The target was the Cyclic-phosphate processing Receiver domain-containing protein from Sphingobacterium.

Target sequence: MEHNNKGIFLDDIRVPSDLSYYIPKEEITPYLLTNWIIIRNYPDFVAYISKNGIPSIISFDHDLGVNVDSTEAESGYDAVKYIVDFILEQKHPVLPQVLCHSQNPVGKTNILSYWNNFIKTLDKG

Starting nanobody (VHH) binder, numbered sequentially along the chain: QVQLVESGGGLVQAGGSLRLSCGASGTISDIFDMGWYRQASGKQRELVASIFGDGSTIYADSVKGRFTISRDNAKNTVYLQMNSLKPEDTAVYYCKAHLIRGRRSYDYWGQGTQVTVSS

All structures and outcomes described here were computed rather than measured, and they may not reflect real binding.

With Ser105Phe in the binder's CDR3, recognition of the target was predicted to improve. The serine had hydrogen-bonded to target Asp85, whereas the phenylalanine rested against target Val84 and Leu88, suggesting a benefit from covering this nonpolar patch. Elsewhere, binder Asp54 gained contacts with target Asn117 and Lys120, and binder Lys96 no longer lay near the like charge of target Lys81. This variant became the parent sequence, the basis for further mutation and comparison.

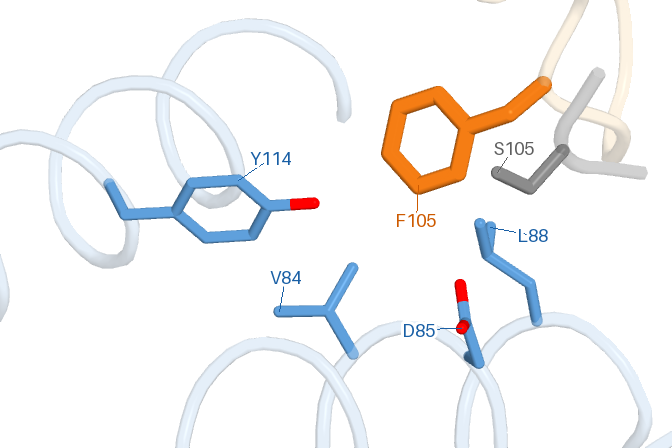
Ser105Phe is shown with the old side chain in gray, the new one in orange and target Val84, Asp85, Leu88 and Tyr114 in blue. Dashes in these pictures mark polar contacts in a single prediction; the text counts only contacts that most of the models share.

In the Phe52Leu variant, predicted recognition was better than in the parent sequence. The CDR2 phenylalanine had contacted target Ser113, Tyr114 and Asn117. Leucine kept Ser113 and Asn117, while binder Ile58 now reached Tyr114. Hydrogen bonding to target Asn117 shifted as well, with bonds lost from binder Asp54 and Ser56 and a backbone bond gained at Phe32. The smaller side chain may have let CDR2 settle more easily against this helix. The mutation was retained.

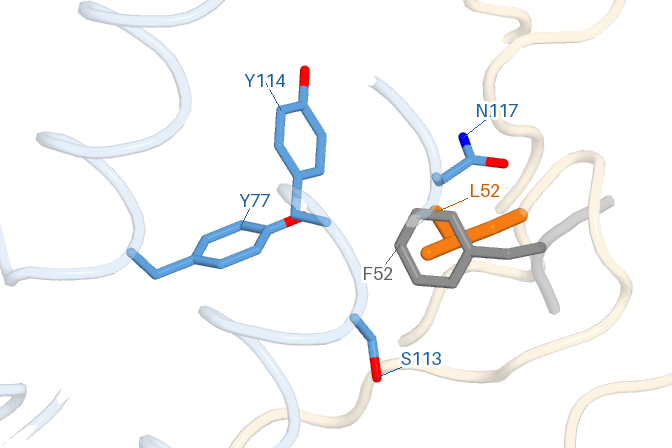
Phe52Leu is shown with target Tyr77, Ser113, Tyr114 and Asn117.

Given Asp54Gln, the binder was expected to bind much worse. Glutamine preserved this CDR2 position's backbone hydrogen bond to target Asn117 and its packing against Asn117 and Lys120, but the neutral amide could not form the salt bridge to Lys120. Losing that charge pair with nothing in return probably explained the decline, and the parent sequence was kept.

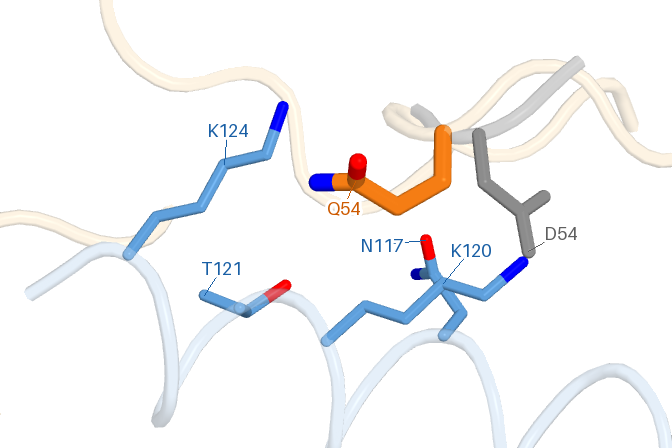
Asp54Gln is shown beside target Asn117, Lys120, Thr121 and Lys124.

The complex bearing Phe105Lys was predicted to be looser than that of the parent sequence. The binder's ring had lain across target Val84, Asp85 and Leu88, whereas lysine engaged only Asp85, forming a salt bridge. That pairing apparently did not make up for the lost nonpolar contact, and the mutation was dropped.

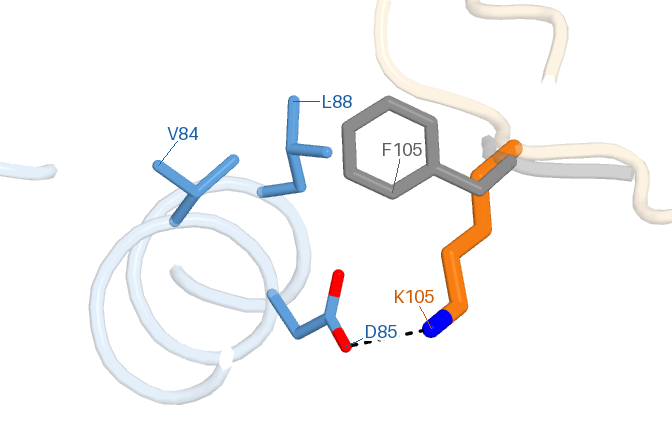
Phe105Lys is shown with target Val84, Asp85 and Leu88.

For the Ser56Tyr/Arg104Lys/Phe105Ser variant, modelled binding was far weaker. In CDR2, Ser56 had only grazed target Ser113, while tyrosine packed against Thr109, Asn110 and Ser113 and hydrogen-bonded to Asn110. In CDR3, position 104 lost its marginal contact with target Leu88, and position 105 exchanged its packing for a hydrogen bond to target Asp85. Binder Phe32, Asp54 and Ile58 also lost contacts. No single mutation could be blamed, and none was carried forward from this variant.

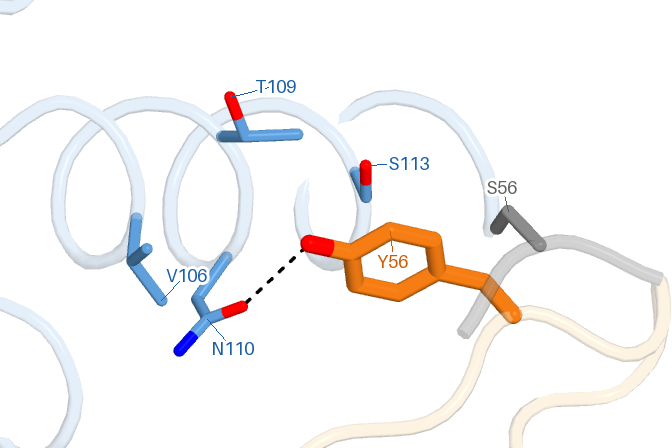
Ser56Tyr is shown with target Val106, Thr109, Asn110 and Ser113.

The prediction for Ser56Tyr alone was a large loss in affinity. The serine's light contact with target Ser113 gave way to a complex that could not be modelled reliably, so no contacts explained the result. The bulky ring may have been hard to accommodate in CDR2 as the loop then stood. The parent sequence was unchanged.

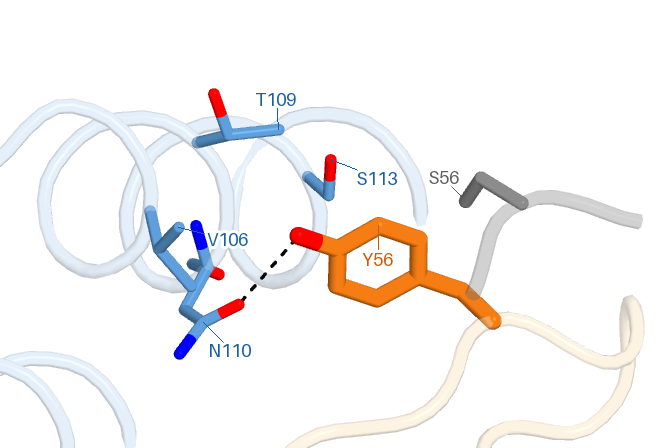
The single mutation Ser56Tyr is shown near target Val106, Thr109, Asn110 and Ser113.

With Asp33Glu/Ile58Asn/Phe105Asn, recognition was expected to deteriorate sharply. In CDR1, Asp33 had brushed target Tyr114, and glutamate made similarly faint contact with Tyr77, Lys81 and Tyr114. Binder Ile58 had packed against target Tyr77, Asn110 and Tyr114, of which asparagine kept only Tyr77. Binder Asn105 hydrogen-bonded to target Asp85 in place of the ring's packing, and binder Asp61 came near the like charge of target Glu72. Reduced hydrophobic contact was a plausible cause, although the mutations were not separated. The variant was set aside.

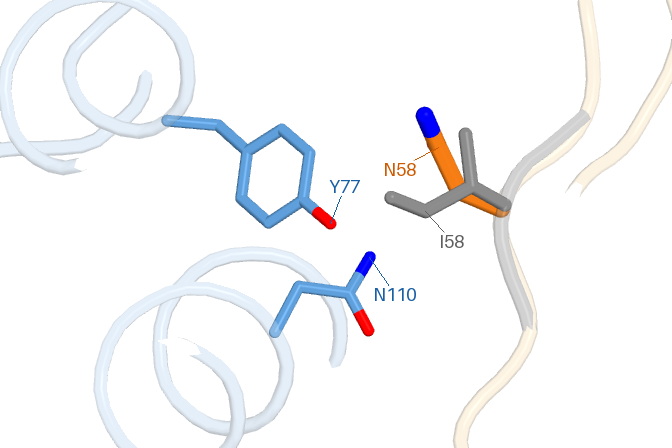
Ile58Asn is shown with target Tyr77 and Asn110, the old binder superimposed on the new pose.

In the Phe32Tyr/Leu52Gly/Tyr59Phe variant, computed recognition was much poorer than in the parent sequence. Phe32, in CDR1, had packed against target Tyr114, Asn117, Phe118 and Thr121. In CDR2, Leu52 had contacted target Ser113 and Asn117, and Tyr59 had made a backbone hydrogen bond to target Asn110. The variant had no dependable placement, so a penalty for burying a hydroxyl at position 32 or removing the side chain at 52 remained conjecture. It was not retained.

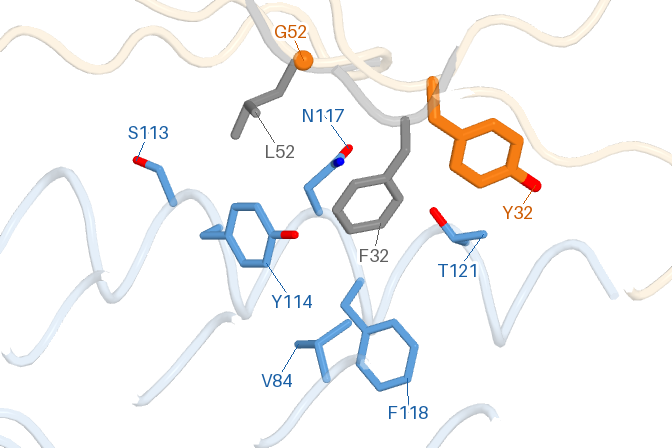
Phe32Tyr and Leu52Gly are overlaid on the parent pose with target Val84, Ser113, Tyr114, Asn117, Phe118 and Thr121.

Given Gly53Ser/Asp54Gln/Ser56Tyr, all in CDR2, the binder was predicted to bind better. Gly53 had scarcely reached target Asn117, whereas serine hydrogen-bonded to it through both backbone and side chain. Binder Gln54 gave up the salt bridge to target Lys120 but extended its packing to Thr121 and Lys124, with a hydrogen bond to the latter. Binder Tyr56 lay along target Ser113, Asn116, Asn117 and Lys120. Elsewhere, binder Phe32 left target Asn117 and gained Val84, and binder Asp33 and Tyr37 formed hydrogen bonds to target Tyr114 and Lys81, respectively.

Asp54Gln and Ser56Tyr had each been strongly unfavorable alone, so their effects depended on their neighbors. Ser53 may have anchored the loop in a way that suited both, but it was not tested by itself. The triple variant became the parent sequence.

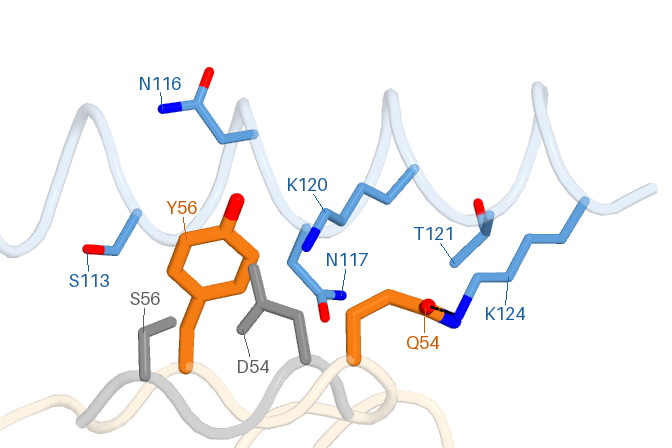
Asp54Gln and Ser56Tyr are shown with target Ser113, Asn116, Asn117, Lys120, Thr121 and Lys124.

The complex bearing Leu52Val/Ile58Leu/Arg103Lys was expected to be far looser. In the parent sequence, Leu52 contacted target Tyr114 and Asn117, Ile58 met target Tyr77 and Asn110, and Arg103 lay against target Glu89 and Lys91. Although each mutation preserved chemical class, the variant could not be positioned with confidence, suggesting that side-chain shape or length mattered at one or more of these sites. It was discarded.

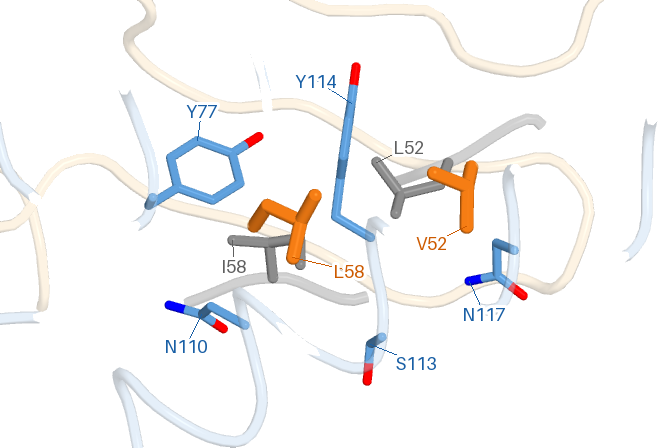
Ile58Leu and Leu52Val are shown with target Tyr77, Asn110, Ser113, Tyr114 and Asn117.

For the Phe32Val/Tyr59Lys/Phe105Tyr variant, the interface was predicted to bind much worse. Binder Phe32 had sat against target Val84, Tyr114 and Phe118. Binder Tyr59 had kept its backbone bond to target Asn110, and binder Phe105 had by then shifted onto target Asp85 and Glu89. Valine may have been too small to replace the ring at position 32, but the modelled complex was too uncertain to assign a cause. The parent sequence was kept.

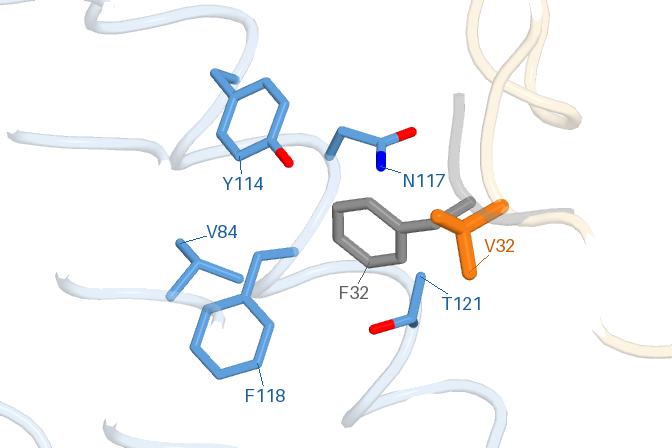
Phe32Val is overlaid on the parent pose beside target Val84, Tyr114, Asn117, Phe118 and Thr121.

The prediction for Phe105Ser was no real difference in affinity. Serine replaced the ring's packing against target Asp85 and Glu89 with backbone and side-chain hydrogen bonds to Glu89, and binder Phe32 gained contact with target Leu88. The ring had already left the Val84 and Leu88 patch in this parent sequence, which may explain why its earlier advantage had faded. With no gain from the change, Phe105 stayed.

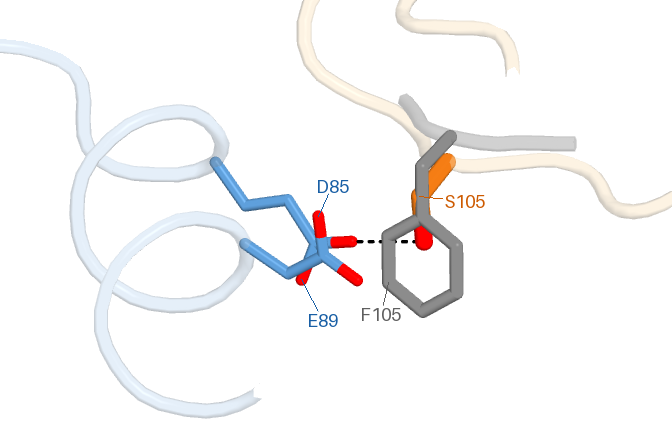
Phe105Ser is shown with target Asp85 and Glu89.

With Phe32Ser, recognition was computed to deteriorate severely. The mutation removed the CDR1 ring that had rested on target Val84, Tyr114 and Phe118, and no reliable binding arrangement emerged. A small polar side chain presumably could not cover this hydrophobic cluster, in line with the poor results of both other variants that altered Phe32. The phenylalanine was kept.

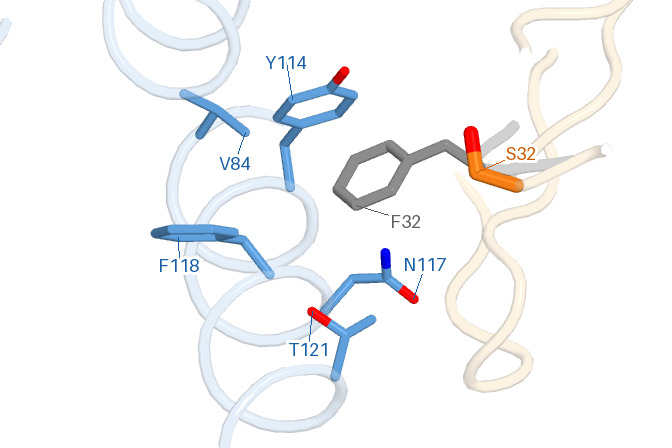
Phe32Ser is overlaid on the parent pose with target Val84, Tyr114, Asn117, Phe118 and Thr121.

In the Ile58Thr variant, predicted recognition was far poorer than in the parent sequence. Threonine is branched like isoleucine but is smaller and polar, so it probably offered too little nonpolar surface where Ile58 had met target Tyr77 and Asn110. The variant's own contacts could not be established, and it was dropped.

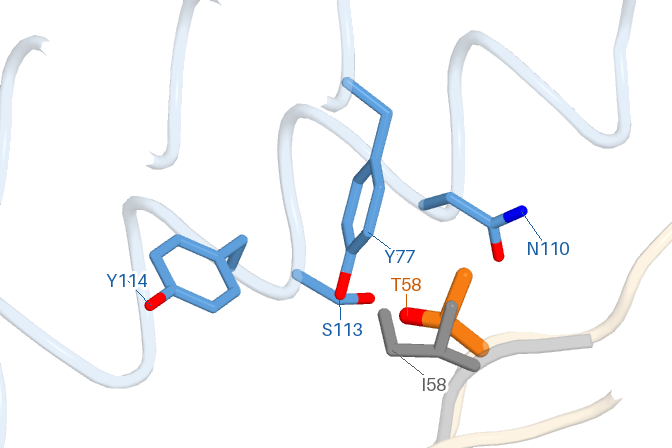
Ile58Thr is overlaid on the parent pose near target Tyr77, Asn110, Ser113 and Tyr114.

Given Tyr56Ser, the binder was expected to bind worse. The tyrosine's broad contact with target Ser113, Asn116, Asn117 and Lys120 shrank to a faint touch on Ser113. Binder Ser53 also lost its backbone bond to target Asn117, and binder Gln54 its packing against target Thr121, although binder Phe105 regained target Val84 and Leu88. This reversion indicated that tyrosine contributed once Ser53 and Gln54 were present, and Tyr56 was retained.

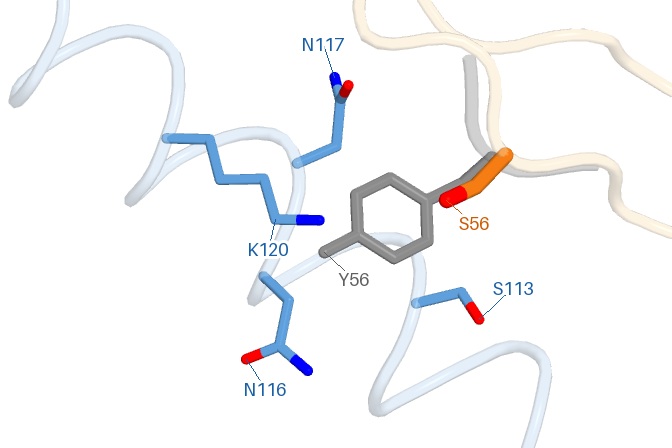
Tyr56Ser is shown with target Ser113, Asn116, Asn117 and Lys120.

The complex bearing Asp33Ile was predicted to be much looser than that of the parent sequence. The CDR1 aspartate had hydrogen-bonded to target Tyr114, which an isoleucine side chain cannot do. Loss of that bond may have contributed, though the variant gave no trustworthy structure in which to check. The mutation was not adopted.

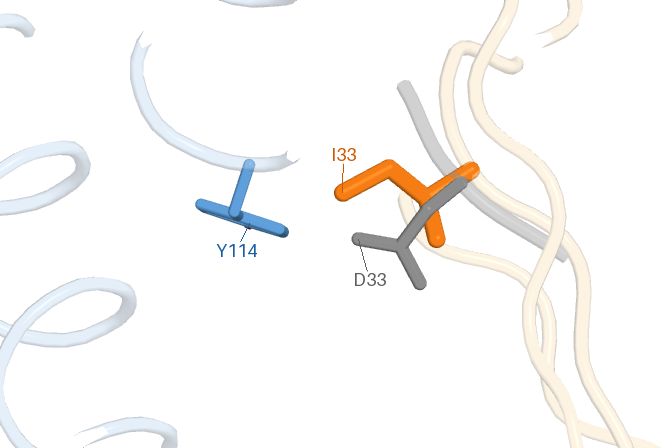
Asp33Ile is overlaid on the parent pose beside target Tyr114.

The best design overall carried Phe52Leu/Gly53Ser/Asp54Gln/Ser56Tyr/Ser105Phe. It was predicted to bind far better than the starting nanobody, and its interface was modelled with confidence.

Final sequence: QVQLVESGGGLVQAGGSLRLSCGASGTISDIFDMGWYRQASGKQRELVASILSQGYTIYADSVKGRFTISRDNAKNTVYLQMNSLKPEDTAVYYCKAHLIRGRRFYDYWGQGTQVTVSS

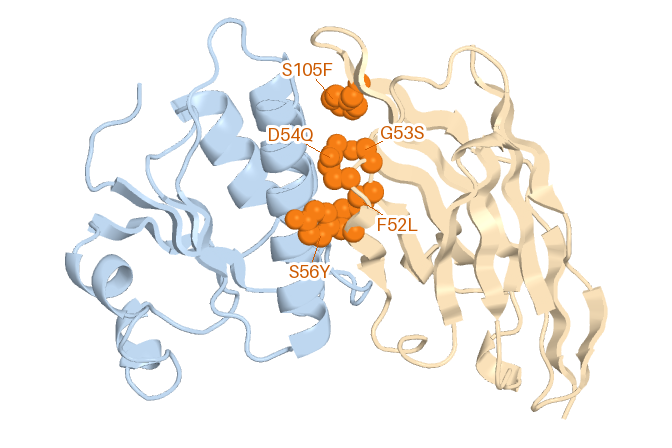
The whole final complex is shown with the target in pale blue, the binder in pale orange and the side chains that differ from the start as orange spheres.

Taken together, the predictions favored a binder with phenylalanine at position 32 against target Val84, Tyr114 and Phe118, isoleucine at 58 against target Tyr77 and Asn110, and aspartate at 33 as a hydrogen-bond partner for target Tyr114. Along the target helix from Ser113 to Lys124, they favored leucine over phenylalanine at binder position 52, together with hydrogen-bonding Ser53 and Gln54 and aromatic Tyr56 introduced as a set. Binder position 105 depended on context: phenylalanine was preferred while it covered target Val84 and Leu88, but serine served about equally well in the final background.

The predictions disfavored small polar residues at binder positions 32 and 58, isoleucine at 33, lysine at 105, and either Gln54 or Tyr56 introduced alone. Even conservative mutations at 52, 58 and 103 were poorly tolerated when made together, suggesting that this surface selects for side-chain shape as well as chemistry.